Client: The target is a nucleotidyltransferase family protein from Jatrophihabitans.

Target sequence: MTTGDEAVGVVLAAGAGRRMGAPKAELVVDGVRLLDRAIATLRGGGCTEVIAVVRDGVSASGARLVVNPDPDRGLASSLRLGLAAAETGGADIAVVLLVDVPGVNADAVRRVRSTVAAALAAGRPGLAVATYSEGRGHPVALSRPHWQQAAAAAYGDTGLRAFMQRNPDLVTEVPCHGDSRDLDTPADLRALAACAIPAHDGRPRSLGNGGETQPPYAAPT

Starting binder: MIRIEVYDKDGKFLKAIILKDIKERSKKKAKFPFDDEYEFFGFILKDGNEIIVALPKNVIIKIKQ

Structure prediction before any mutation:
């Protein structure tokens, strides 16, 4: 099948993890570093190449690494570097994921990627954003013609939000399953571990809320 | 482990970048489109993968072991 849906994953992984005491990329959930989890999620969702924007001292396999020399300038600087690196390859779609959302799954990546691919095949380059019960989250897929504009629109910690706000007609919301909560504090880490671990003796907790997930919360800012 | 010391063109120290598992500096000069703020320096990891360091334009680098 020849399609315009070749996709590169871009994980923004340069966060300092100030409240966690370690770079966010290096934090471990269920025995897996957040960075390694994010790379696997992007690959599992159909990204044939993954670019990881990291701070110095971070390493990983399975991704082309781009070291942001000043990651504390905010998310926009990492997004710019990630999209610039994506431009050097042949992909038509970039799927952008933050490293600190470990509950985002490969199906969400596939859904946003496929949405942009279908739009590209119809001659309508654009952007697809994953949505959850509490609103927009990650990942976000965007077509190649918009990469430079999205990079230029970002400032501070806005990431792709600035571009989406300026260009609502380009944005398709894509309902996704999974957990869009970001991991910012030790309490967040404990809450995530509790959801994965039965309450007592390895017995599963009840599924009594009918498959409804807890609403994601906005990261404190 | 490699320490990359970054200086401005007047010789003032700006920062250090720490890289692990480096085999060699890439001989390719990477040009990234649409980003005129940075110059890009490539290194080859011991596993053969590439790591790229973005640095402000017009810097001088010194590589220390």
């Amino acid at each position: 099948m020849t399609t315009g849906d070749e996709a590169v994953g871009v994980v923004l992984a340069a966060g300092a993890g100030r409240r966690m005491g370690a770079p966010k990329a290096e934090l471990v959930v269920d025995g897996v570093r957040l960075l390694d989890r994010a790379i696997a999620t992007l690959r599992g969702g159909g990204c044939t190449e993954v670019i990881a924007v990291v701070r110095d001292g971070v390493s990983a396999s399975g991704a082309r690494l781009v070291v942001n020399p000043d990651p504390d300038r905010g998310l926009a600087s990492s997004l710019r570097l990630g999209l610039a690196a994506a431009e050097t390859g042949g992909a038509d779609i970039a799927v952008v994921l933050l490293v600190d959302v470990p509950g985002v799954n490969a199906d969400a990546v596939r859904r946003v990627r496929s949405t942009v691919a279908a739009a590209l095949a119809a001659g309508r380059p654009g952007l697809a954003v994953a949505t959850y019960s509490e609103g927009r989250g990650h990942p976000v897929a965007l077509s190649r013609p918009h990469w430079q504009q999205a990079a230029a629109a970002a400032y501070g910690d806005t990431g792709l939000r600035a571009f989406m706000q300026r260009n609502p007609d380009l944005v398709t919301e894509v309902p996704c399953h999974g957990d869009s909560r970001d991991l910012d504090t030790p309490a967040d880490l404990r809450a995530l571990a509790a959801c994965a671990i039965p309450a007592h003796d390895g017995r599963p907790r009840s599924l009594g809320n009918g498959g409804e997930t807890q609403p994601p919360y906005a990261a404190p800012t | 482990m490699i320490r990359i010391e970054v200086y401005d063109k007047d010789g003032k120290f700006l920062k250090a970048i720490i890289l692990k598992d480096i085999k060699e500096r890439s001989k390719k000069k990477a040009k990234f489109p649409f980003d005129d703020e940075y110059e890009f320096f490539g290194f080859i990891l011991k596993d053969g993968n590439e790591i790229i360091v973005a640095l402000p334009k017009n810097v001088i680098i010194k590589i220390k072991q």

Consultant: Every structure and every change in binding discussed here is a computed prediction, with nothing measured.

Client: The first candidate is p.Leu55Tyr, in binder strand 5, where leucine grazes target Pro69. Does it improve binding?

Consultant: No, it is a predicted regression. Tyrosine rests against Pro69, but a backbone hydrogen bond between binder Ile18 and target Gly57 disappears. The larger ring may nudge the binder out of position.

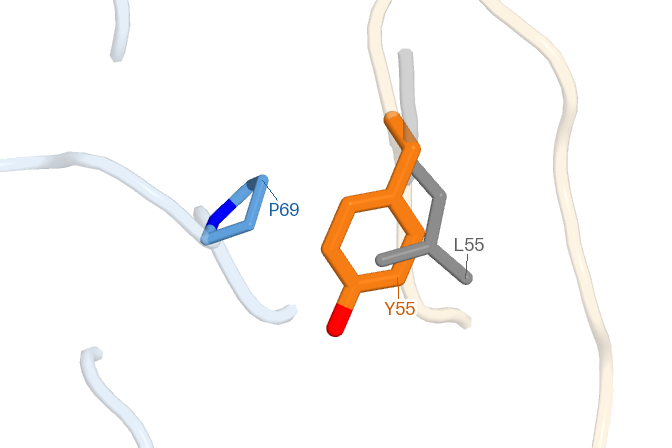
The p.Leu55Tyr site beside target Pro69, with the old side chain gray, the new one orange and target residues blue. Each close-up shows one of several predicted models, with close polar atoms joined by dashes; the text counts only contacts that most of the models share.

Client: Binder Ile51, in strand 5, sits against target Leu65 and Val67. After p.Ile51Phe, does binding go down?

Consultant: Yes, predicted binding drops sharply. No reliable bound arrangement emerges, so the new contacts are unknown. A rigid aromatic ring probably cannot fit where isoleucine meets this target strand.

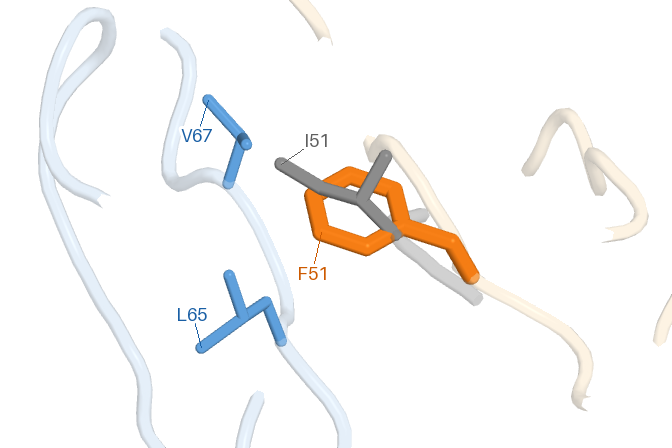
The p.Ile51Phe site with target Leu65 and Val67.

Client: What verdict would you give p.Ala16Ser, in binder strand 2, where alanine just brushes target Asp56?

Consultant: Neutral; predicted binding is essentially flat. Serine hardly reaches Asp56 either, so its hydroxyl seems to add nothing. The starting binder remains the parent sequence.

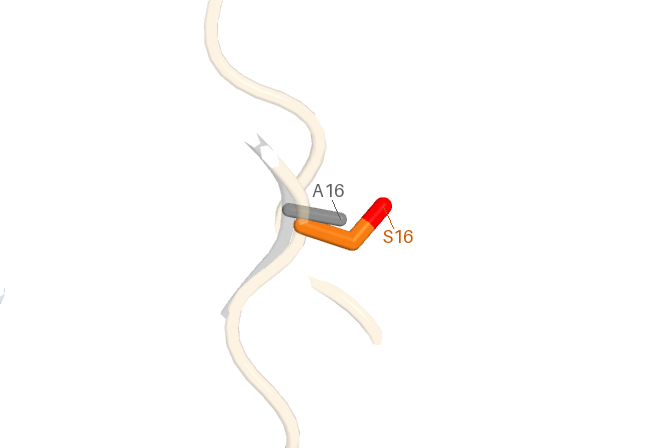
The p.Ala16Ser site, with no target residue close enough to draw.

Client: Binder loop residue Asp35 lightly touches target Arg80 and Leu81. Is p.Asp35Thr an improvement?

Consultant: Yes, a large predicted improvement. Threonine packs against Arg80, and binder Phe32 gains contact with target Val66. Aspartate might look the natural partner for arginine, but it makes little contact here. A neutral, branched side chain may seat the loop better against the target helix. This candidate becomes the parent sequence.

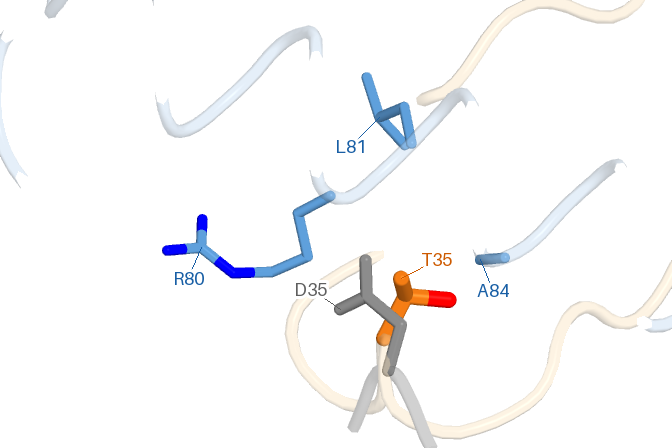
The p.Asp35Thr site with target Arg80, Leu81 and Ala84.

Client: Binder Val53, in strand 5, contacts target Val67. Does binding fall with p.Val53Met?

Consultant: Yes, it is predicted to fall steeply. Methionine still meets Val67, and binder Tyr38 gains a hydrogen bond to target Arg73, but binder Ile18 and Lys20 lose their hold on the target's Asp56–Gly57 loop. Short, beta-branched valine probably supports the strand better than a long, flexible side chain.

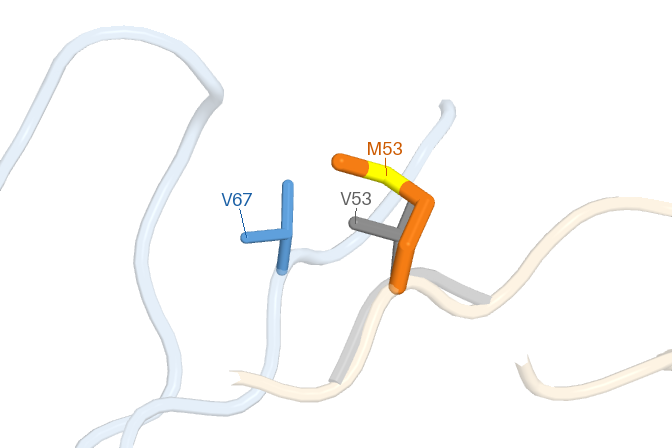
The p.Val53Met site with target Val67.

Client: Binder loop residue Pro33 lies against target Ala84 and Glu87. What is your verdict on p.Pro33Trp?

Consultant: Strongly unfavourable; predicted binding goes down. Tryptophan reaches target Glu87, Trp147, Gln148 and Ala151 but leaves Ala84, and binder contacts with target Gly57 and Val66 vanish. Proline's constraint on the loop may matter more than the extra surface.

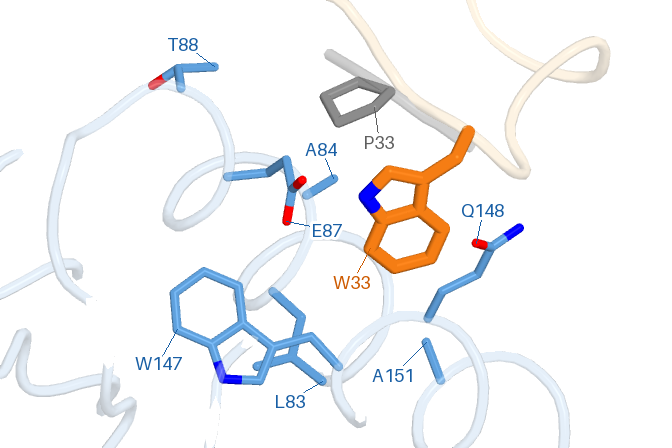
The p.Pro33Trp site with target Ala84, Glu87, Trp147, Gln148 and Ala151.

Client: Binder Asn49, in strand 5, skims the target loop from Ala60 to Ala63. Does p.Asn49Gln improve binding?

Consultant: No, the prediction is a regression. Glutamine forms hydrogen bonds to the backbone of target Ala60 and Ala63, so the contacts alone do not explain it. Perhaps those bonds fail to repay the cost of immobilising a flexible polar group and stripping away its water.

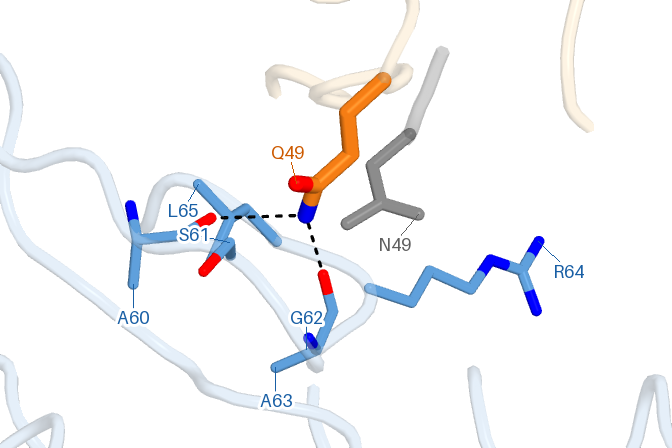
The p.Asn49Gln site with target residues Ala60 through Leu65.

Client: Binder Ile2, in strand 1, has no consistent target contact. Does binding decline after p.Ile2Thr?

Consultant: No, it is predicted to stay about level. Threonine also has no lasting partner on the target, which probably explains the indifference. The mutation is not carried forward.

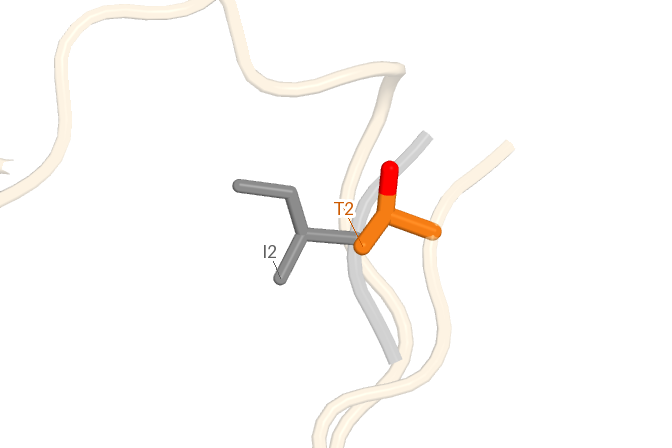
The p.Ile2Thr site, with no target residue near enough to show.

Client: How would you judge p.Ile17Tyr, in binder strand 2, where isoleucine leans on target Asp56?

Consultant: Unfavourable; computed binding decreases. Tyrosine keeps Asp56 and adds target Val67, while contacts form elsewhere with target Arg73 and Trp147. However, the binder loses contacts with target Gly57 and Val66, suggesting that accommodating the ring costs more than it gains.

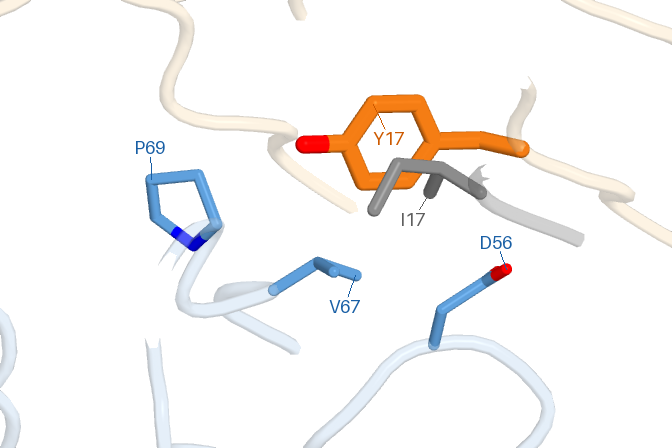
The p.Ile17Tyr site with target Asp56, Val67 and Pro69.

Client: Binder loop residue Lys28 makes no sustained contact with the target. Does p.Lys28Leu represent an improvement?

Consultant: No, a predicted regression. Leucine makes none either. Binder Tyr38 gains a hydrogen bond to target Arg73, but contacts with target Gly57 and Val66 are lost. Any effect seems indirect, perhaps through the loop's shape.

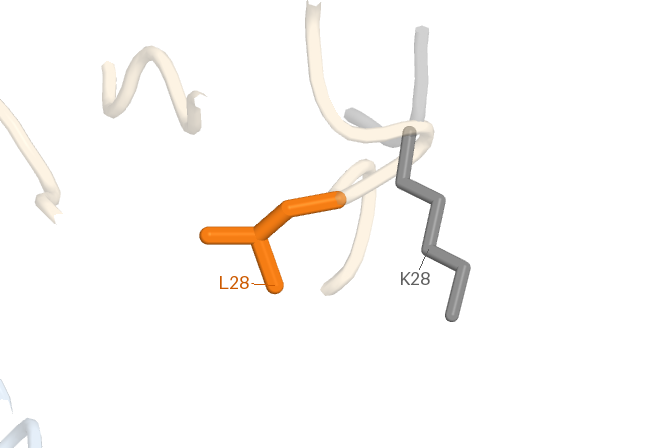
The p.Lys28Leu site, with no target residue within drawing range.

Client: Binder loop residue Phe32 nestles against target Val66, Ala84, Ala85 and Thr88. Does p.Phe32Arg lower binding?

Consultant: Yes, predicted binding is much lower. Arginine finds no stable target contact, and although binder Phe40 now reaches Ala84 and Ala85, that does not compensate. This largely nonpolar patch likely suits an aromatic ring far better than a charged group.

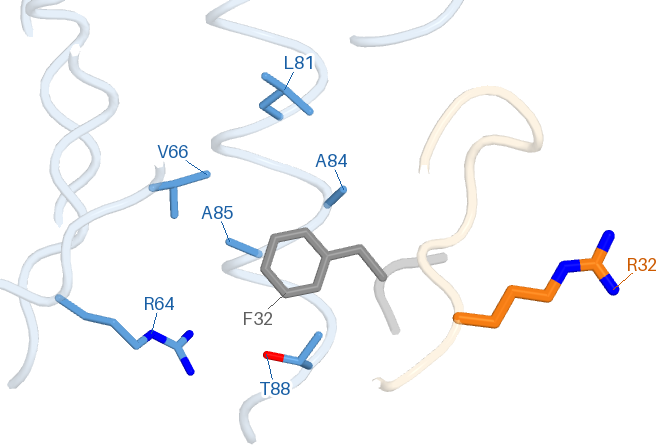
The p.Phe32Arg site with target Val66, Ala84, Ala85 and Thr88.

Client: Binder Asn49 still only brushes target Ala60 through Ala63. What verdict does p.Asn49Trp get?

Consultant: Favourable; predicted binding goes up. Tryptophan lies against target Ser61, Gly62 and Ala63, while binder Asp47 and Tyr38 gain hydrogen bonds to target Ser61 and Arg73, respectively. These small loop residues may offer a surface that a broad ring covers better than asparagine or glutamine can. The parent sequence now carries both Thr35 and Trp49.

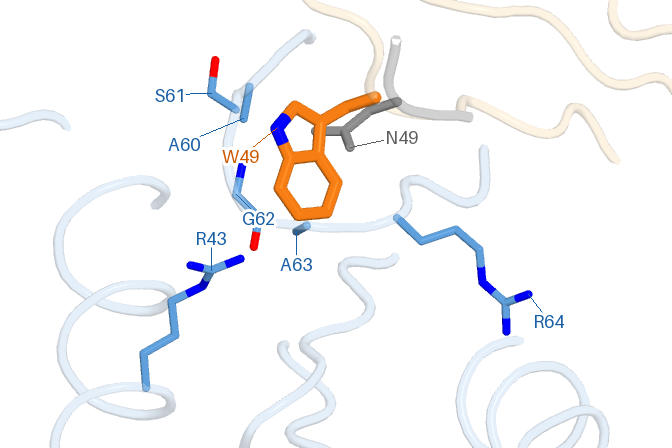
The p.Asn49Trp site with target Arg43 and Ala60 through Arg64.

Client: Binder loop residue Lys31 grazes target Thr88. Is binding better with p.Lys31Pro?

Consultant: No, a large regression is predicted. Proline only skims target Ala84 and Thr88, and binder Ile18 and Lys20 lose their contacts with the target's Asp56–Gly57 loop. Restricting the backbone here may distort the binder loop and alter how the whole binder sits.

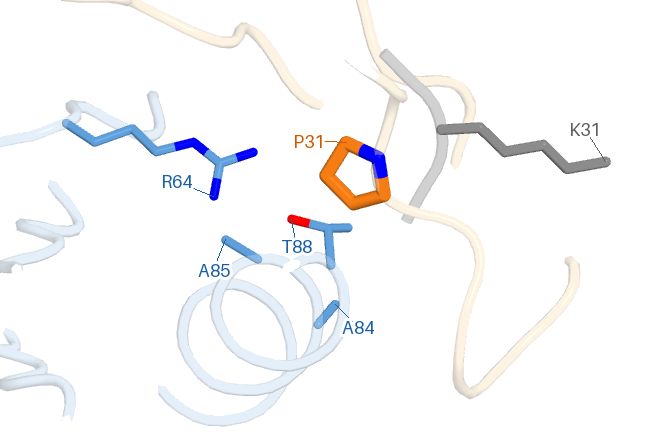
The p.Lys31Pro site with target Arg64, Ala84, Ala85 and Thr88.

Client: Binder Pro33 still rests on target Ala84 and Glu87. Does binding go down after p.Pro33Ile?

Consultant: Yes, modelled binding goes down a long way. Isoleucine keeps only Glu87, and the binder loses contacts with target Gly57 and Ser59. Isoleucine is much smaller than tryptophan, so the shared problem may be losing proline's backbone geometry.

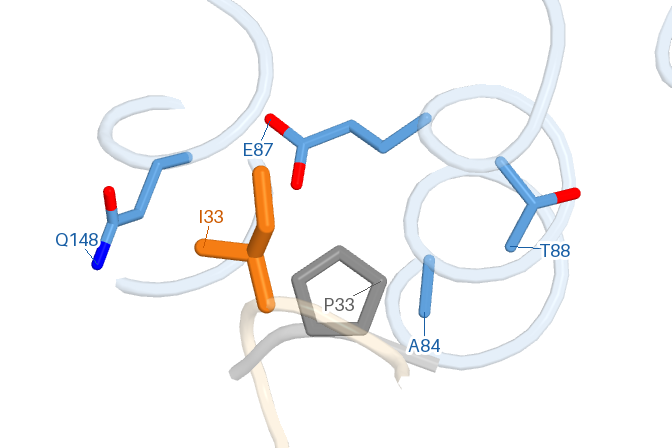
The p.Pro33Ile site with target Ala84, Glu87, Thr88 and Gln148.

Client: What is the verdict on p.Pro33Trp, replacing that same proline against target Ala84 and Glu87, now that the parent sequence has Trp49?

Consultant: Very unfavourable; predicted binding drops sharply. The new tryptophan hydrogen-bonds to target Glu87 and touches Gln148, but the binder shifts and loses contacts with target Gly57 and Ser59. This again suggests that proline sets the loop's shape.

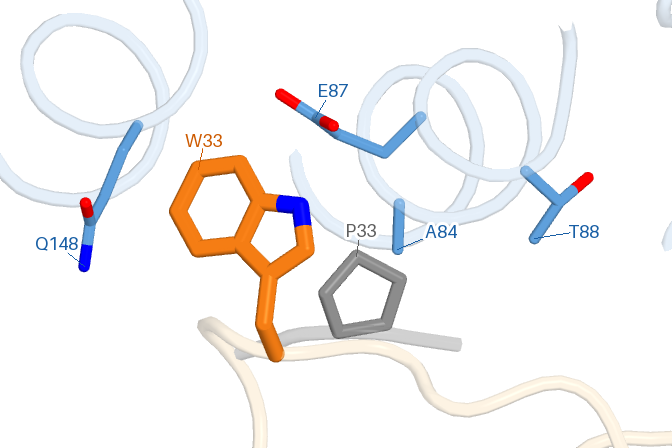
The p.Pro33Trp site with target Ala84, Glu87, Thr88 and Gln148.

Client: Which design is best overall?

Consultant: The one carrying p.Asp35Thr and p.Asn49Trp. It is predicted to bind far better than the starting binder, with a confidently modelled interface.

Final binder: MIRIEVYDKDGKFLKAIILKDIKERSKKKAKFPFTDEYEFFGFILKDGWEIIVALPKNVIIKIKQ

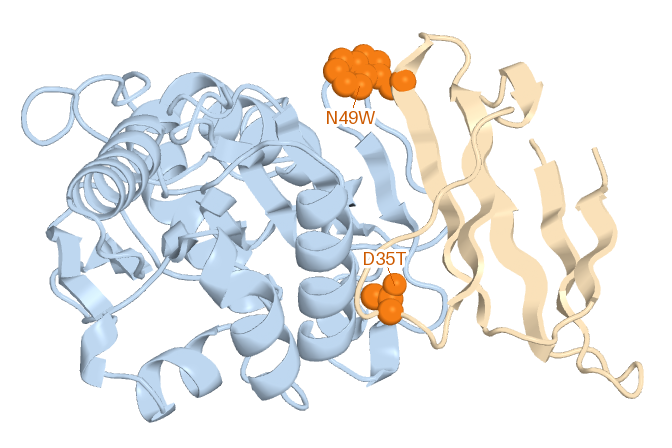
The final complex, with the target pale blue, the binder pale orange and the side chains changed by p.Asp35Thr and p.Asn49Trp as orange spheres.

Client: What does this target want from a binder?

Consultant: The predictions favour a paired strand, with the backbones of binder Glu50, Ile52 and Ala54 hydrogen-bonded to target Leu65 and Val67. Along that binder strand, they prefer beta-branched Ile51 and Val53, leucine over tyrosine at 55, and a broad aromatic Trp49 covering target Ser61 through Ala63.

Against the target's helices, they favour a binder loop with aromatic Phe32, rigid Pro33 and small, neutral Thr35. Binder Phe34, Tyr38 and Phe40 add aromatic packing around target Leu81 and Ala84, though no mutation tests them. Binder Ile18, Lys20 and Asp21 hold the target loop from Asp56 to Ser59, and many poorer candidates lose the backbone bond to target Gly57.

The predictions argue against bulkier side chains at binder positions 17, 51, 53 and 55, leucine at 28, proline at 31, charge at 32 and replacing Pro33. Extra local contacts are not enough, especially when they come at the expense of backbone hydrogen bonds elsewhere.